# Substitutions in a nanobody against a cysteine peptidase inhibitor

The target is the inhibitor of cysteine peptidase from *Hazenella coriacea*.

Target sequence: MEEPNEEKIFKLSNKLSPITKVDFTMLILNQTDHGKTIQLKLQDRIQLKLTENPSTGYTWLEEITPRIDIVKLEHEEIVPNHSTSGGQSTHQWIFQAVKPGRKMLRFVYQRPWVKSVTGQENVFEISIVITNR

Starting nanobody, numbered sequentially along the chain: QVQLVESGGGSVQAGGSLRLSCAASGVTGRLIMMGWFRQAPGKQREFVAAIKVSVGYPYYADSVKGRFTITRDNAKNTMYLQMDSLKPEDTAVYYCNALVFDPNYQREDYWGQGTQVTVSS

Folding the sequences together gives this model.
């Protein structure tokens, strides 16, 4: 079983202080984390980074489950990768754990205006499990 | 039901400008993309420009890059296409499109009725 890369963890901490200090974690994920189950505590964050080439019209589209929203999308951005001249970009999201539960996050890489019946080879998904602190 | 209403079409001479608008109403799911397509007589409908709503990121067909600018007013669910340096080849019916993700995990395309753009030499 593959374990998360420890370097992907970035902690968001309150001020160092008395016994009420709370450390929040930001876990950095990319395409190699496909299929993993991610354990979070309330208020922890994930930063998901997926590579795309938007000049082709392809982009990562999130599939949104309608019921209980245990994560909150805080930020979304597409950033050009200047180390490549091929038009590659990094599509990134920051999600915050806001409610205990389990949810699958699923993204499909496609041109949004073209119906696709075979987008499964261009799928990214993770299971998020959120517990109380 | 999602309804899209285009406006702003018309006739101009080459080198002129037009601004198209598309107002969306009745959106009950999550609006993912809004965009513009066009169809000239005897040709297939082709992509022109789109914007990913959650991030505001624009996408353009190569034939319009640098001449067309897509923007969106989030408060009104209204999208705009500023068309500058128009060419006769831009003559077409322009259609607004919205990609919506409904609560039943269905992605649905909705289309407007189209607005005519005519560019004369």
């Amino acid at each position: 079983m593959e374990e998360p890369n420890e370097e992907k963890i970035f902690k968001l901490s309150n001020k160092l202080s008395p016994i009420t200090k709370v450390d929040f974690t930001m876990l950095i994920l990319n395409q190699t984390d496909h299929g993993k189950t991610i354990q979070l505590k309330l208020q922890d964050r994930i930063q998901l980074k997926l590579t795309e080439n938007p000049s082709t019209g392809y982009t990562w589209l999130e599939e949104i489950t309608p019921r209980i929203d245990i994560v909150k999308l805080e930020h979304e951005e597409i950033v050009p990768n200047h180390s490549t001249s091929g038009g590659q970009s990094t599509h990134q999201w920051i999600f915050q754990a806001v409610k205990p539960g389990r949810k699958m996050l699923r993204f499909v890489y496609q041109r949004p205006w073209v119906k696709s019946v075979t987008g499964q080879e261009n799928v990214f998904e993770i299971s998020i499990v959120i517990t109380n602190r | 039901q999602v309804q899209l209403v285009e406006s702003g079409g018309g006739s101009v001479q080459a080198g002129g400008s037009l601004r198209l608008s598309c107002a969306a109403s009745g959106v009950t799911g999550r609006l993912i993309m809004m965009g513009w397509f066009r169809q000239a007589p005897g040709k297939q409908r082709e992509f022109v420009a789109a914007i990913k709503v959650s991030v505001g990121y624009p996408y353009y067909a190569d034939s319009v890059k640098g001449r067309f600018t897509i923007t969106r007013d989030n408060a009104k669910n209204t999208m705009y296409l500023q068309m500058d340096s128009l060419k006769p080849e831009d003559t077409a019916v322009y259609y607004c499109n919205a990609l919506v993700f409904d609560p039943n995990y269905q992605r649905e395309d909705y289309w407007g009725q189209g607005t005519q753009v005519t560019v004369s030499s």

All structures and binding effects here are computed predictions rather than measurements.

## K52G + P103G

Binder K52, in CDR2, forms salt bridges with target E62 and E76 and rests against H91. Binder P103, in CDR3, has no stable contact. What happens when both become glycine?

Predicted affinity falls, and the starting design stays. The mutant cannot be placed reliably on the target. Removing a positive charge beside the glutamates is a plausible cause, though glycine may also loosen CDR3.

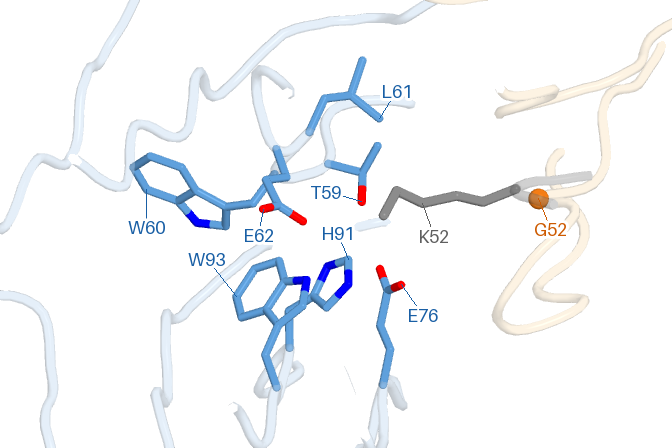
K52G near target E62, E76 and H91, with the old side chain gray, the new one orange and target residues blue. Here and below, any dashes link polar atoms that lie close in one sampled model; the text counts only contacts that most of the models share.

## Y59I + Y105V

In CDR2, Y59 lies against target P54 and T59 and hydrogen-bonds to T59. In CDR3, Y105 covers target I64, T65 and P66. Can branched aliphatic residues replace these tyrosines?

The pair is predicted to be deleterious and is dropped. No dependable binding geometry emerges. Each substitution removes a ring and a hydroxyl, so either could be responsible.

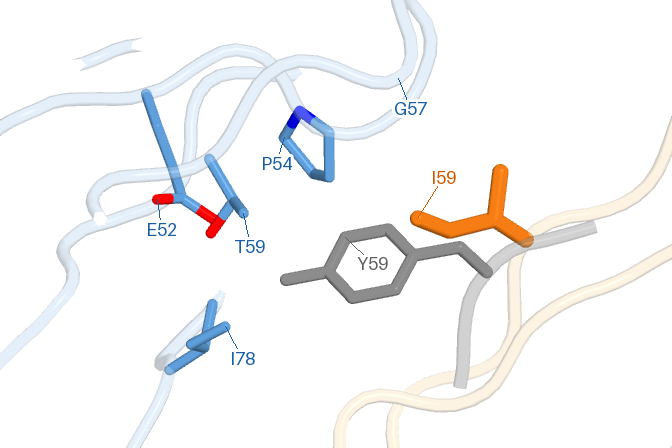
Y59I beside target P54, T59 and I78.

## S54N + F101M

S54 in CDR2 hydrogen-bonds to target E76, while F101 in CDR3 touches target E63 and I64. How do asparagine and methionine compare?

The change is predicted to be neutral and is not kept. Binder N54 preserves the hydrogen bond and adds packing against E76, and M101 shifts to target E62. Binder L99 loses target P112, and Y105 loses target T65. The gains and losses may cancel.

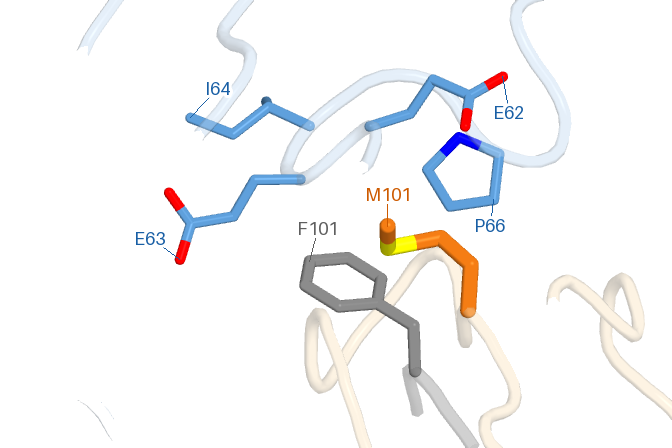
F101M with target E62, E63, I64 and P66.

## Y57F + Y59L

Y57 in CDR2 contacts target P54 and I78, next to where binder Y59 meets target T59. What if the first loses its hydroxyl and the second becomes leucine?

The modelled interaction gets weaker, so the starting design remains. With no reliable complex, the cause is uncertain. Phenylalanine preserves a ring, whereas leucine supplies neither ring nor side-chain hydrogen bond, making Y59L the likelier suspect.

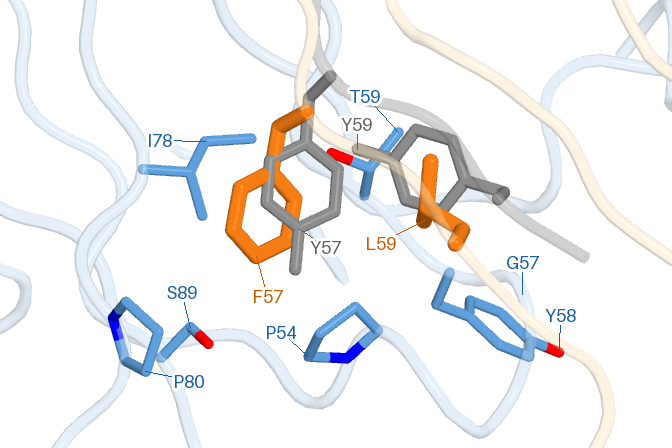
Y57F and Y59L near target P54, T59 and I78.

## Y59P + P103V

Proline replaces Y59, the partner of target P54 and T59, and valine replaces the non-contacting P103. How does the binder respond?

A large predicted loss rules the mutant out, and its placement is unresolved. Besides removing the tyrosine side chain, proline lacks a backbone NH and may distort the end of CDR2. P103V could contribute too.

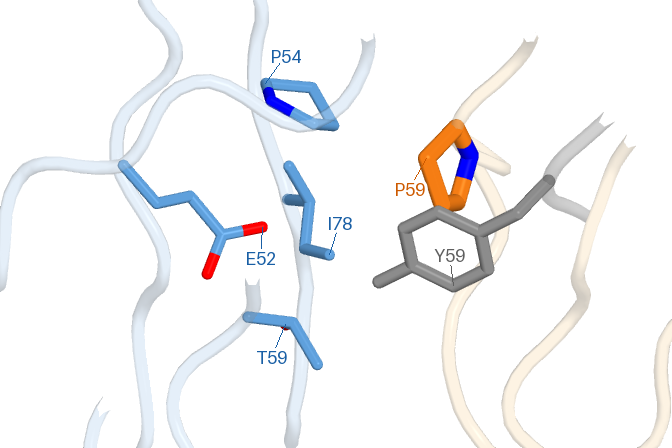
Y59P with target E52, P54, T59 and I78.

## I32W + Y59V

I32 in CDR1 only grazes target L61. What follows from enlarging it to tryptophan while shrinking Y59, against target P54 and T59, to valine?

Predicted affinity falls sharply, and neither substitution is kept. There are no trustworthy new contacts to inspect. Valine probably cannot span the surface that tyrosine covers, and tryptophan may crowd its neighbours.

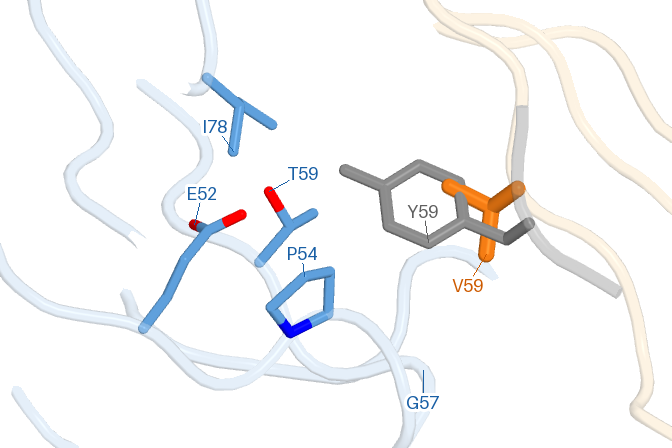
Y59V facing target P54, G57 and T59.

## V55I + Y59K + Y105G

V55 in CDR2 touches target E76 and I78, Y59 meets target P54 and T59, and Y105 lies along target I64 to P66. What do isoleucine, lysine and glycine do in their places?

Together they are predicted to be strongly deleterious and are discarded. No convincing complex forms in the model. Losing the aromatic surfaces seems more disruptive than adding a carbon at position 55, but the effects cannot be separated.

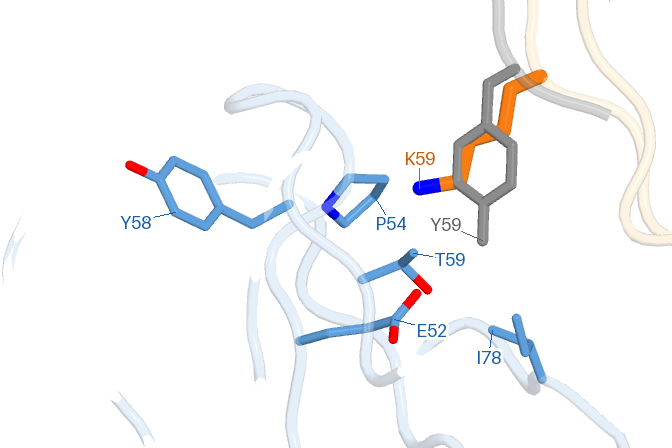
Y59K near target E52, P54 and T59.

## R30S + K52R

R30 in CDR1 leans on target I64, and K52 pairs with target E62 and E76. What comes of shortening the first and lengthening the second?

Predicted affinity is about unchanged, so the starting design is still the best design so far. Binder S30 has no stable contact. R52 keeps target E76 and H91, gives up the E62 salt bridge, and hydrogen-bonds to target T59 and the W60 backbone. Arginine's broad guanidinium group appears to fit, although the lost contacts may offset any benefit.

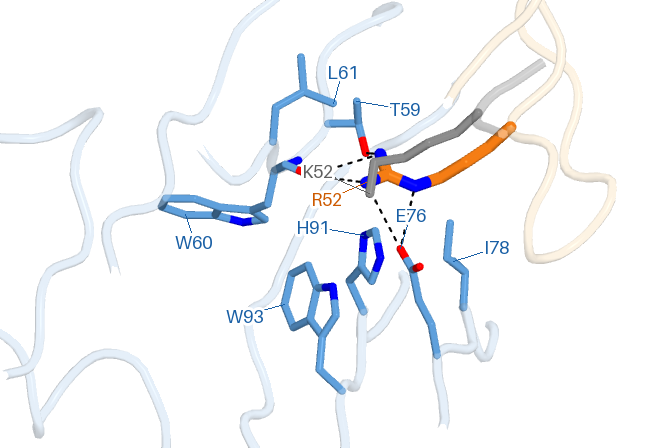
K52R among target T59, W60, E76 and H91.

## A50I + V55R + Y59S

Within CDR2, A50 touches target W113, V55 touches target E76 and I78, and Y59 touches target P54 and T59. What if the first two grow and the third shrinks?

The modelled interaction gets much weaker, and the mutant is set aside without a well-defined complex. Serine retains a hydroxyl but lacks tyrosine's reach and flat surface. Crowding at binder positions 50 or 55 is also possible.

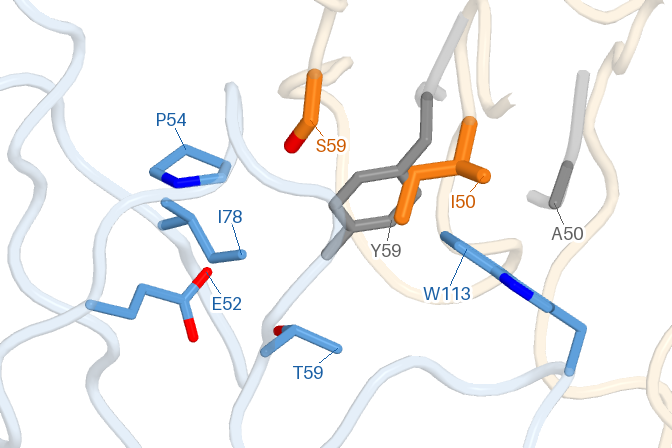
Y59S and A50I with target P54, T59 and W113.

## Y59R + D109E

D109 in CDR3 just brushes target P112 and K115. How does lengthening it work alongside an arginine in place of Y59, on target P54 and T59?

The result is a predicted loss, and the pair is dropped. Its binding geometry is uncertain. Every mutant replacing Y59 has fared worse, which suggests that the tyrosine matters, although it is never changed alone.

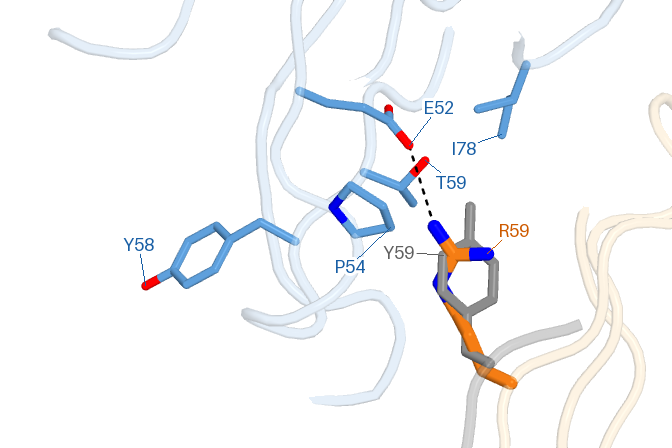
Y59R beside target E52, P54 and T59.

## K52R + Y105K

Arginine again replaces K52 at target E62, E76 and H91, now with binder R30 intact. Lysine replaces Y105 on target I64, T65 and P66. Which way does this combination go?

Predicted affinity rises, and this becomes the best design so far. R52 hydrogen-bonds to target T59 and the W60 backbone while retaining E62, E76 and H91. Binder K105 has no persistent contact, and L99 loses target P112. The richer arginine network is a plausible explanation, but K52R also appears in a neutral mutant, so keeping R30 or introducing K105 may matter.

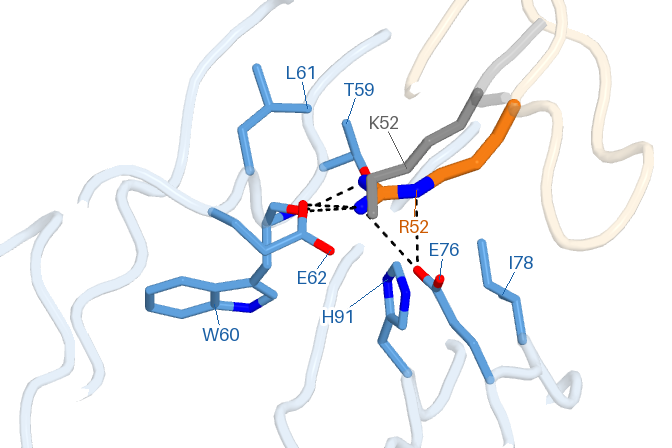
K52R with target T59, W60, E62 and E76.

## L31I + Y57F + D109N

In the best design so far, neither L31 in CDR1 nor D109 holds a steady contact, while Y57 rests on target P54 and I78. What do these conservative substitutions do?

They are predicted to be beneficial, and all are carried forward. Binder I31 still has no steady partner. F57 keeps the old contacts and adds target P80, while N109 hydrogen-bonds to the target P112 backbone and meets W113. An amide can donate a hydrogen bond where a carboxylate cannot, and phenylalanine suits a nonpolar patch, so either may help.

Elsewhere, binder Y59 gains a hydrogen bond to target E52, F47 reaches target G57, and R52 reaches target I78. The losses include the salt bridge from binder R30 to target E62.

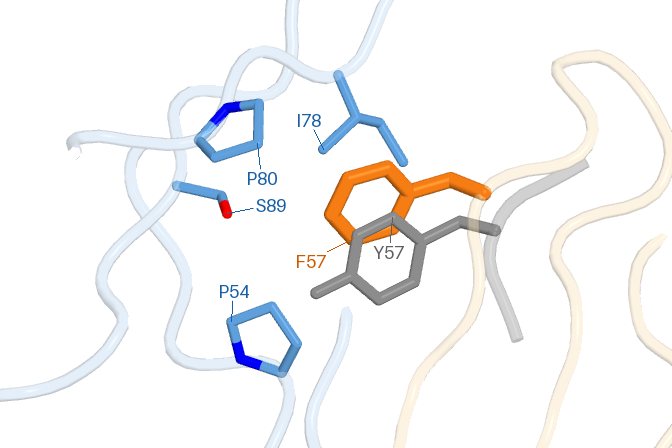
Y57F against target P54, I78, P80 and S89.

## L99F + F101Q

In CDR3, L99 now touches target L61 and P112, and F101 touches target I64. What is the effect of adding a ring at one position and removing it at the other?

The modelled interaction gets stronger, and both substitutions are kept. F99 and Q101 have the same partners as their predecessors. Binder F47 gains target T56 and K105 gains target I64, while some packing disappears, including R52 against target H91. The contacts do not clearly explain the gain, though phenylalanine may fill its space better.

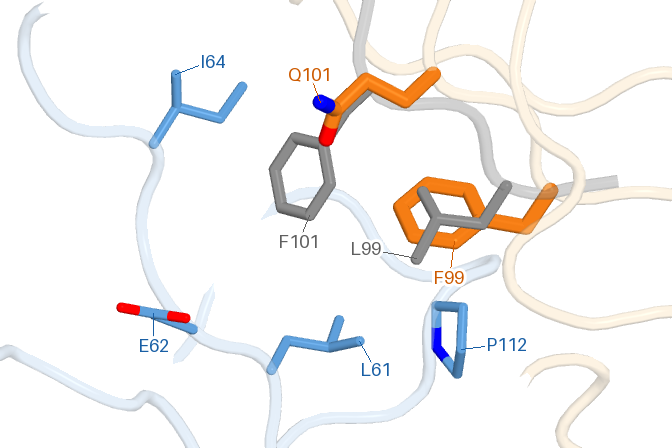
L99F and F101Q near target L61, I64 and P112.

## S54G + F57W

S54 hydrogen-bonds to target E76, and F57 sits against target P54, I78, P80 and S89. How does CDR2 take a glycine and a larger ring?

The predicted loss is large, so S54 and F57 stay. The mutant has no reliable placement. Tryptophan may be too bulky for this patch, while glycine removes a hydrogen bond and may make the loop more flexible.

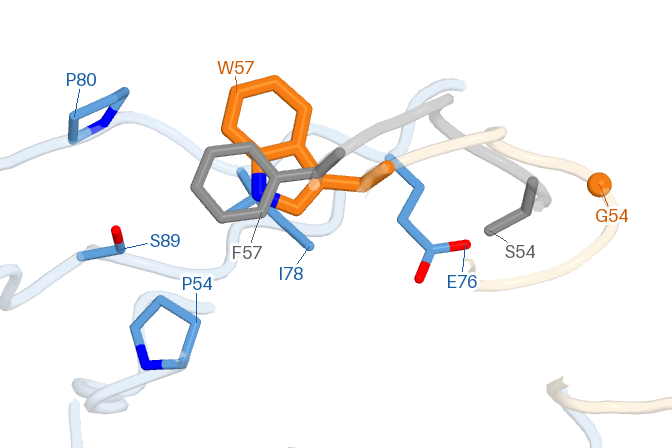
S54G and F57W with target P54, E76, I78 and P80.

## N104R + K105G

In CDR3, N104 has no lasting contact and K105 touches target I64. Do arginine and glycine make a difference here?

The pair is predicted to be neutral and is not adopted. R104 finds no steady partner, and G105 only skims target I64. Binder F47 loses target T56, and Q101 loses target I64. These contacts appear to contribute little.

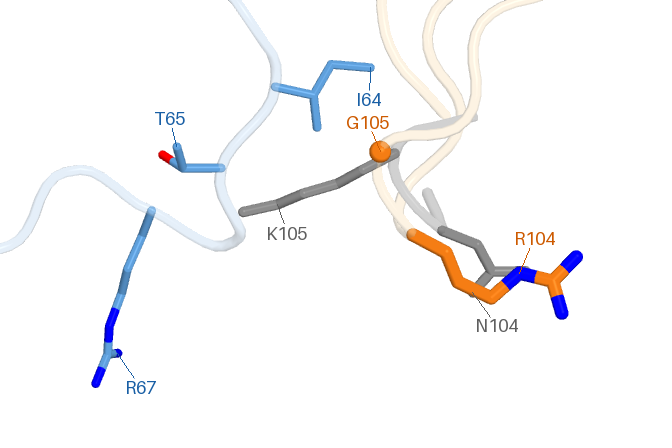
N104R and K105G near target I64, T65 and R67.

## What this target wants from a binder

The best design overall carries L31I + K52R + Y57F + L99F + F101Q + Y105K + D109N. It shows a large predicted gain over the start, with a confidently modelled interface.

Final sequence: QVQLVESGGGSVQAGGSLRLSCAASGVTGRIIMMGWFRQAPGKQREFVAAIRVSVGFPYYADSVKGRFTITRDNAKNTMYLQMDSLKPEDTAVYYCNAFVQDPNKQRENYWGQGTQVTVSS

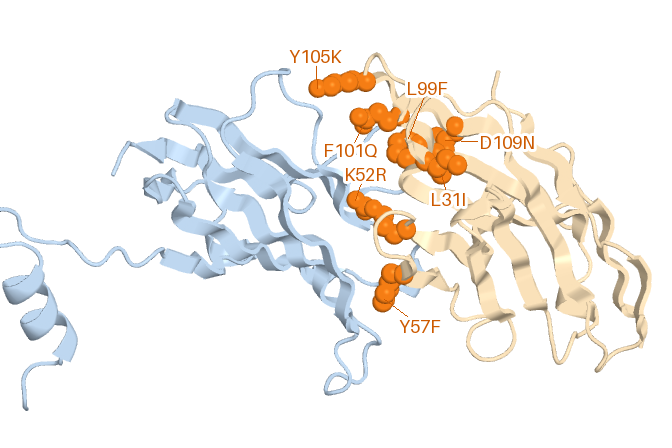
The final complex, with the target pale blue, the binder pale orange and side chains that differ from the start as orange spheres.

The predictions favor a CDR2 that combines polar anchors with aromatic packing. Arginine at 52 pairs with target E76 and hydrogen-bonds to T59 and the W60 backbone, while a small hydrogen-bond donor at binder position 54 also engages target E76. Valine at 55 and phenylalanine at 57 cover the surface around target I78. Tyrosine at 59 packs against target P54 and hydrogen-bonds to target E52 and T59.

Around target P112 and W113, they favor hydrophobic binder residues (M33, F37, F47, F99 and W111) and an amide at 109. Binder positions 101, 104 and 105 appear more tolerant.

They disfavor aliphatic, basic, serine or proline replacements for Y59, glycine at 52, and glycine at 54 combined with tryptophan at 57. Because every mutant combines substitutions, each preference for a single position remains an inference.